Client: The target is peptidyl-prolyl cis-trans isomerase C, from Archaea.

Target sequence: MVQQVRAAHILVKTQAEAQDIYNQIMAGGDFAALARARSSCPSARQGGDLGWFGRGQMVKPFEDFCFQYNTGDFGMVQTQFGWHVIYIIGQR

Starting binder: RSLDERRAELYVRVARRLREILRNGGRKEPLRELLAFAEREFAKVPASPAADRLIMQIFAAIEQ

Predicted structure:
């Protein structure tokens, strides 16, 4: 059972903006650079990287993506704060 | 004090201030001041889900 994940994210207001970022990543774009340029969160300065965390530390839709998918996956998730593009860096 | 301890103290300080502002009607000027303070100070410590969540909460309060 996965106990902790390491993930990075980019938070934006609209689905369209998140889709644009997602498409750029799919095309080989640099996630960390996009996070620094586009994300609304303090973690943007660290390429969106949140370090290792367990359940209960991030909002539920974000957490569920991170614990249900696999290292190397990325996706789009809506939360009450907007749209996140999430990249799973590791699981342990 | 370690960077982890400083981050935890910073979190508590910002979270308490946010709760105080919201209790007093959620005025935008104090919220924007808190946001600026929190963004500046959290940049000095390692990133965390808790800090990002707290900043997101301040943003949401400003936009209400």
């Amino acid at each position: 059972m996965v106990q902790q994940v390491r993930a990075a994210h980019i938070l934006v207001k609209t689905q369209a903006e998140a889709q644009d970022i997602y498409n750029q990543i799919m095309a080989g774009g640099d996630f960390a650079a996009l996070a620094r340029a586009r994300s609304s969160c303090p973690s943007a300065r660290q390429g969106g990287d949140l370090g290792w965390f367990g359940r209960g530390q991030m909002v539920k839709p974000f957490e569920d993506f991170c614990f249900q998918y696999n290292t190397g996956d990325f996706g789009m998730v809506q939360t009450q704060f907007g749209w996140h593009v999430i990249y799973i860096i590791g699981q342990r | 004090r370690s960077l982890d301890e400083r981050r935890a103290e910073l979190y508590v300080r910002v979270a308490r201030r946010l709760r105080e502002i919201l209790r007093n009607g959620g005025r935008k000027e104090p919220l924007r001041e808190l946001l600026a303070f929190a963004e500046r100070e959290f940049a000095k410590v390692p990133a965390s889900p808790a800090a990002d969540r707290l900043i997101m909460q301040i943003f949401a309060a400003i936009e209400q």

All structures and outcomes here are computed predictions, untested by experiment.

The first round makes P49Y, A50L and D52S in the binder. P49 rests on target L50, F53 and M58, A50 has no steady contact, and D52 hydrogen-bonds to target H9 and S43. Does this variant bind better or worse than the start?

Consultant: Worse; predicted binding drops, and the start remains the running best. No reliable bound arrangement emerges. Serine may be too short for aspartate's hydrogen bonds, but the three substitutions cannot be judged separately.

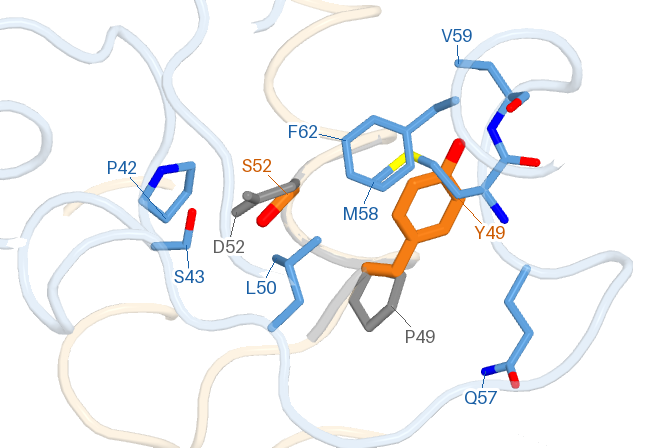
P49Y and D52S overlaid on the earlier pose near target S43, L50 and M58, with old side chains gray, new ones orange and target residues blue. Throughout, dashed lines are the polar contacts of just the one model drawn; a bond that most other predictions lack is treated as absent in the text.

Client: Next come L3E, A47P, D52F and M56N. Binder L3 has no steady contact, loop residue A47 makes a backbone hydrogen bond to target Q46, D52 bonds to target H9 and S43, and M56 nestles among target L11, C41, M58, F81 and H84. Harmful or helpful?

Consultant: Harmful, as modelled. The binder's placement becomes uncertain, plausibly because phenylalanine cannot supply aspartate's hydrogen bonds and asparagine suits methionine's largely hydrophobic pocket poorly.

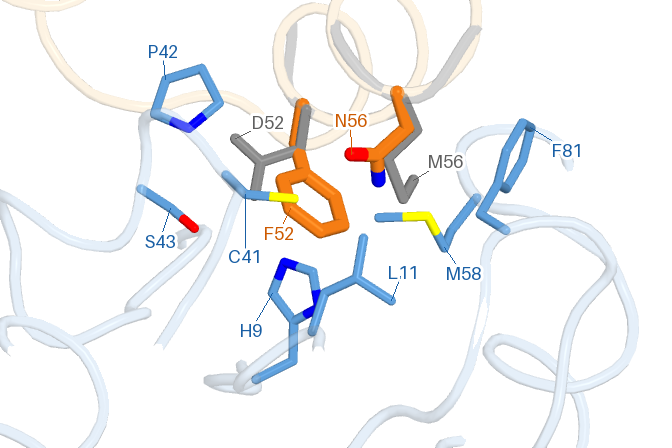
D52F and M56N overlaid on the earlier pose near target H9, L11, S43 and F81.

Client: Besides its hydrogen bonds, D52 in the binder's third helix lies against target C41, S43 and L50. Is D52N alone favourable or unfavourable?

Consultant: Unfavourable in the prediction, with no dependable pose. Asparagine is about the same size, so the site probably prefers aspartate's negative charge or its two accepting oxygens.

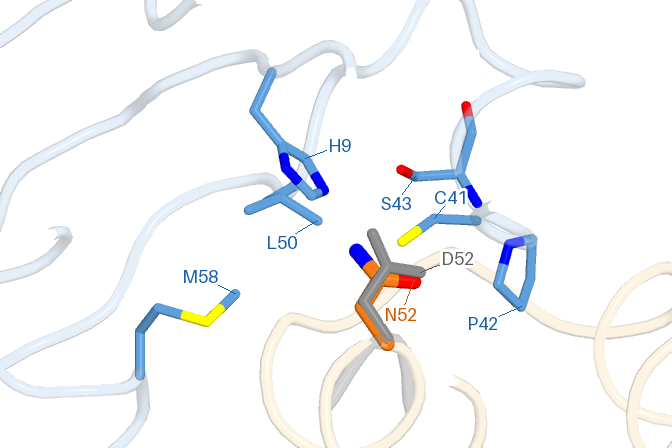
D52N overlaid on the earlier pose near target H9, C41 and S43.

Client: Binder A47 touches target S43 and Q46, D52 bonds to target H9 and S43, and E63 forms a salt bridge with target K13. Briefly: A47N, D52H and E63D, and binding?

Consultant: They are predicted to impair it, leaving the new contacts unresolved. Histidine removes the carboxylate at 52, and a shorter acid at 63 may struggle to reach the lysine; either could contribute.

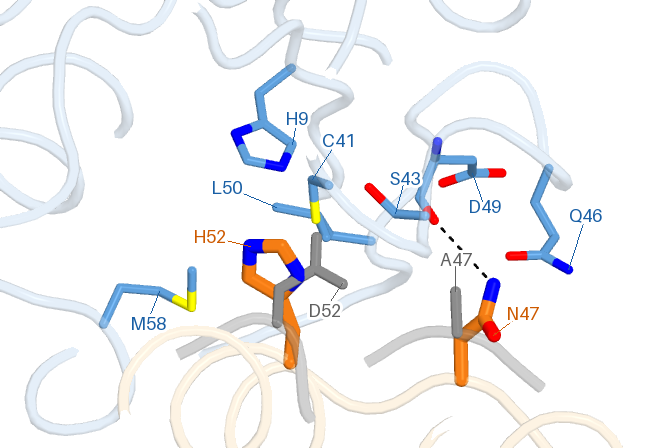
D52H and A47N beside target H9, S43 and Q46.

Client: Binder R53, in the third helix, hydrogen-bonds to the backbone of target Q57 and leans on target V59. Would the R53H variant bind less well than the running best?

Consultant: Yes, less well, by prediction. It has no trustworthy pose, so the contacts do not explain why.

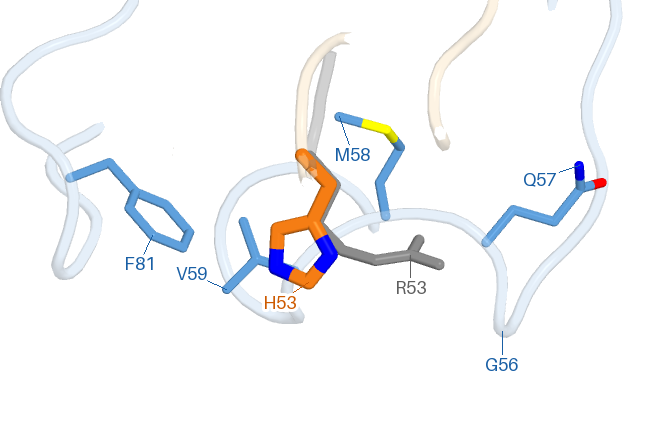
R53H beside target Q57, V59 and F81.

Client: Now R6E, S48D, D52N and M56N. Binder R6 has no steady contact, S48 grazes target L50, D52 bonds to target H9 and S43, and M56 fills its pocket. An upgrade or a downgrade?

Consultant: A predicted downgrade, without a settled placement. D52N already hurts alone, and a shorter, polar residue in the pocket may add to the cost.

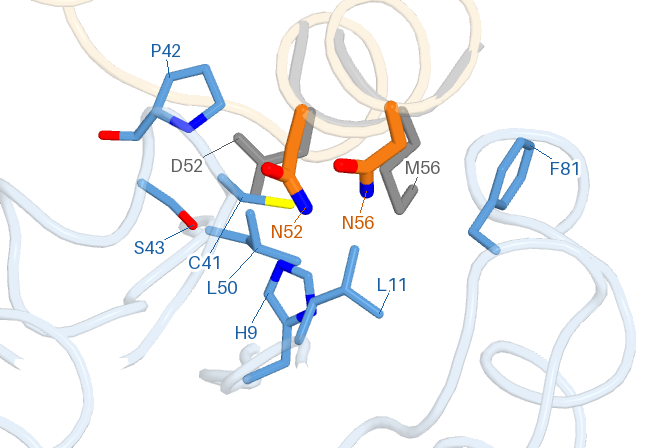
D52N and M56N overlaid on the earlier pose near target H9, L11, S43 and F81.

Client: P49 begins the binder's third helix, against target L50, F53 and M58. I'm deciding whether to order P49W. Better or worse than the running best?

Consultant: Worse; computed binding drops, and no clear pose emerges. Compact proline suits the start of a helix, and a large aromatic ring may crowd this patch. That would also fit the variant containing P49Y.

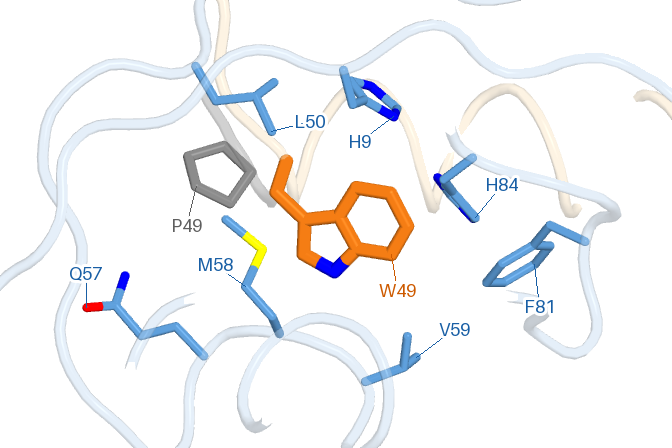
P49W beside target L50, Q57 and M58.

Client: R53L replaces the binder arginine that contacts target Q57 and V59. Is it harmful or helpful to the complex?

Consultant: Helpful, by a large predicted margin, and R53L enters the running best. Leucine gives up the backbone hydrogen bond and settles against target F81. A nonpolar side chain on that aromatic ring seems worth more than the contacts of a long, flexible arginine.

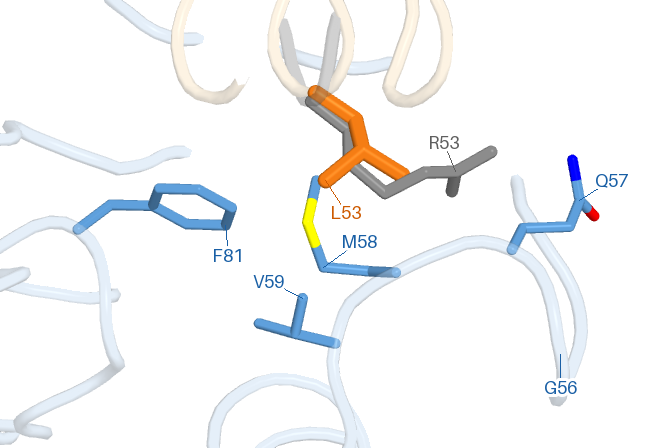
R53L beside target Q57, V59 and F81.

Client: E39, in the binder's second helix, has no steady target contact. State whether E39D is favourable or unfavourable for binding.

Consultant: Unfavourable, as computed, so it is dropped. Aspartate makes no steady contact either, although binder F42 now meets target P42. These contacts do not explain the decline.

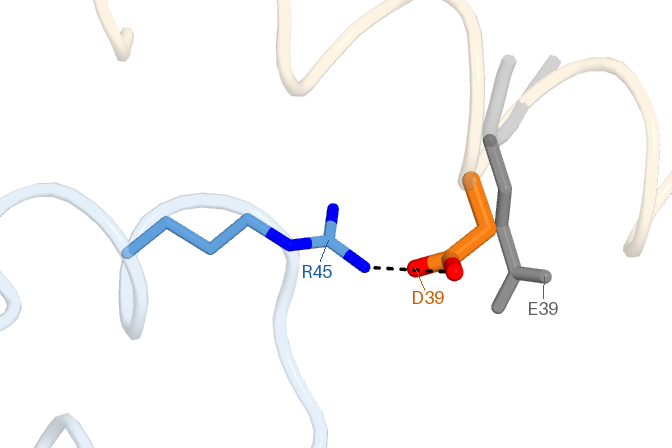
E39D beside target R45.

Client: In the binder's third helix, A51 grazes target P42, L53 rests on target F81, and F59 brushes target S40. Briefly: A51V, L53H and F59Q, and binding?

Consultant: They improve predicted binding, and all three join the running best. Glutamine hydrogen-bonds to the backbone of target S40, histidine keeps the F81 contact, and valine still only grazes P42. Binder P49 gains contact with target M58, while A47 stops nestling against target Q46 but keeps its hydrogen bond.

The new bond may help, but no substitution is isolated. Since R53H alone hurts the starting design, histidine's value may depend on its neighbours.

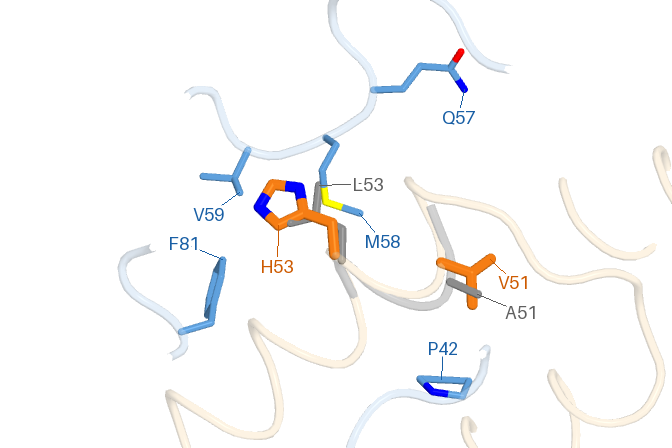
L53H and A51V beside target P42, V59 and F81.

Client: Consider A8E, A47P and M56V. Binder A8 has no steady contact, A47 meets target S43 and Q46, and M56 occupies the pocket by target L11 and F81. Would this bind less well than the running best?

Consultant: Yes, far less well in the prediction, with no reliable pose. Valine probably cannot reach as deep as methionine, and proline may distort the loop's backbone.

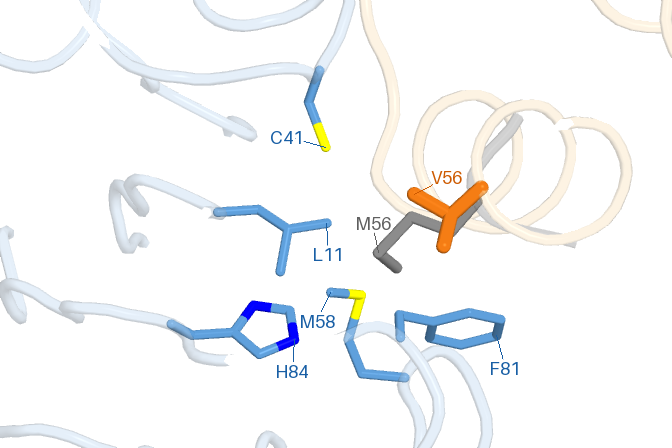
M56V amid target L11, C41, M58, F81 and H84.

Client: What about P46N, A47F, A50T and I55Y? Binder P46 and A50 lightly touch target Q46 and Q57 respectively, A47 meets target S43 and Q46, and I55 rests on target P42. Upgrade or downgrade?

Consultant: A large predicted downgrade. The new contacts are uncertain, though aromatic rings at 47 and 55 could be too bulky where the binder already lies close to the target.

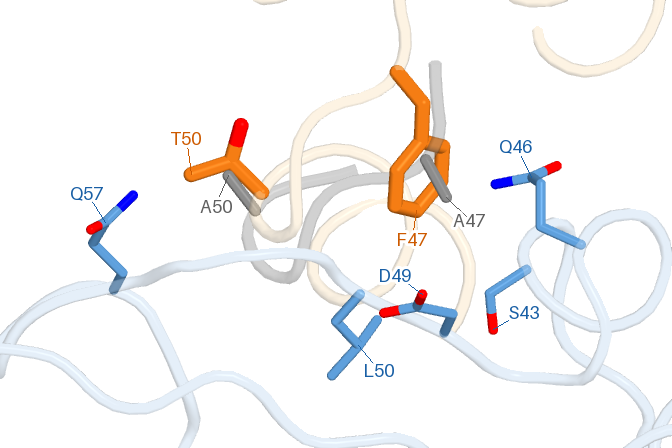
A47F and A50T beside target S43, Q46 and Q57.

Client: I'm weighing an order for S48A, D52T, Q57Y and Q59I. Binder S48 brushes target L50, D52 bonds to target H9 and S43, binder Q57 lies on target F81, and Q59 bonds to target S40. Better or worse?

Consultant: Much worse; modelled binding drops sharply and the placement is unclear. Threonine lacks aspartate's charge and isoleucine's side chain cannot hydrogen-bond, so lost polar contacts are a likely cause.

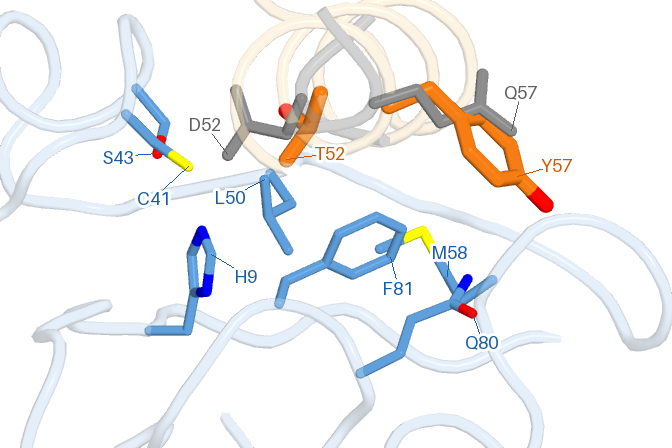
D52T and Q57Y beside target H9, S43 and F81.

Client: This round combines A47P, H53F, M56E and Q57F. Binder A47 bonds to target Q46, while binder H53, M56 and Q57 all touch target F81. Harmful or helpful?

Consultant: Very harmful, as predicted, with no convincing pose. Burying a charged glutamate in methionine's pocket is a plausible cost, although the other substitutions may share the blame.

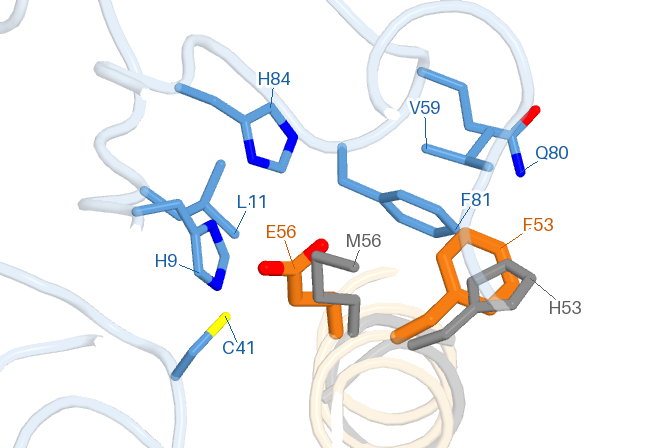
H53F and M56E overlaid on the earlier pose near target L11, V59, F81 and H84.

Client: Take L3E, D52N, H53F and M56N. Binder L3 has no steady contact, D52 bonds to target H9 and S43, and H53 and M56 touch target F81. Favourable or unfavourable?

Consultant: Strongly unfavourable for computed binding. No new contacts can be trusted, but as in earlier rounds, changing 52 and 56 together probably weakens both the polar and the hydrophobic anchor.

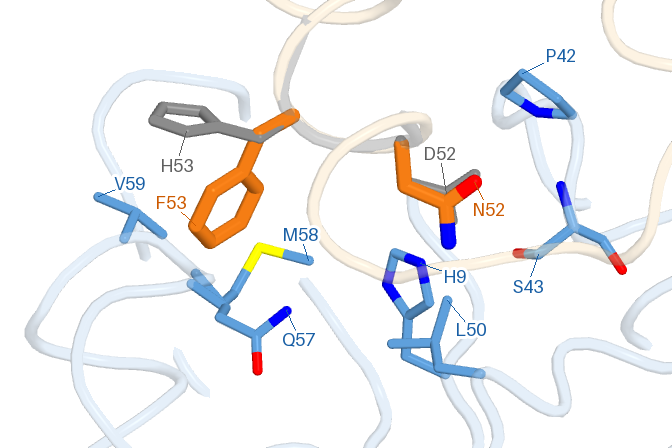
H53F and D52N overlaid on the earlier pose near target H9, S43 and V59.

Client: E9D, L10A and V12E fall in the binder's first helix, and E39D in its second. None of the old residues steadily touches the target. Briefly: these substitutions and binding?

Consultant: They improve it in the prediction, and all four are kept. The first three still make no steady contact, and D39 just brushes target R45. Binder V51 now rests on target P42, while P49 loses target M58. These shifts do not clearly explain the gain, which may be indirect. E39D alone hurts an earlier design, so it cannot simply take the credit.

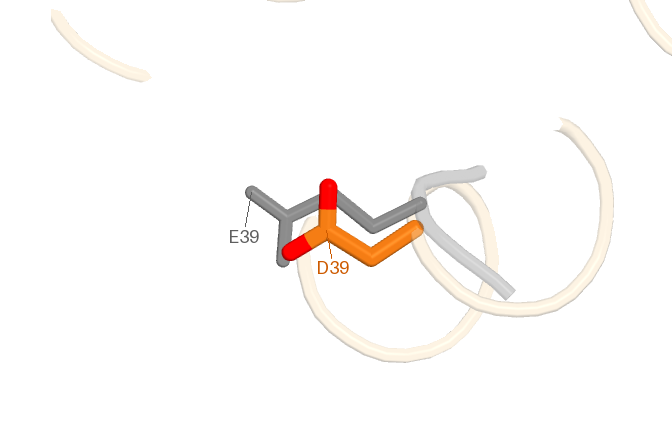
E39D, with no target residue close enough to be drawn.

Client: Which design is best overall?

Consultant: That one, which carries E9D, L10A, V12E, E39D, A51V, R53H and F59Q relative to the start. It is predicted to bind far better, with a confidently modelled interface.

Final sequence: RSLDERRADAYERVARRLREILRNGGRKEPLRELLAFADREFAKVPASPAVDHLIMQIQAAIEQ

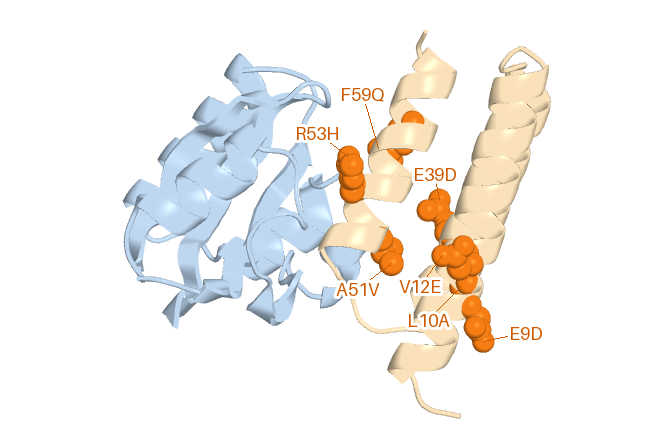
The whole final complex, with the target pale blue, the binder pale orange and side chains that differ from the start as orange spheres.

Client: What does this target want from a binder?

Consultant: The predictions favour two anchors on the binder's third helix: aspartate at 52, bonding to target H9 and S43, and long, nonpolar methionine at 56, among target L11, C41, M58, F81 and H84. Compact binder residues A47 and P49 fit alongside. At 53 they favour contact with target F81, through leucine, or histidine when accompanied by A51V and F59Q.

Around that core, the best model places binder V51 and I55 on target P42, binder Q57 and A60 on target F81, and binder A43 on target R45. Polar contacts run from binder Q59 to target S40 and from binder E63 to target K13.

The predictions argue against replacing D52, even with asparagine, and against a large ring at 49. They also disfavour short or charged residues at 56 and proline or bulk at 47, though that evidence comes only from combined substitutions.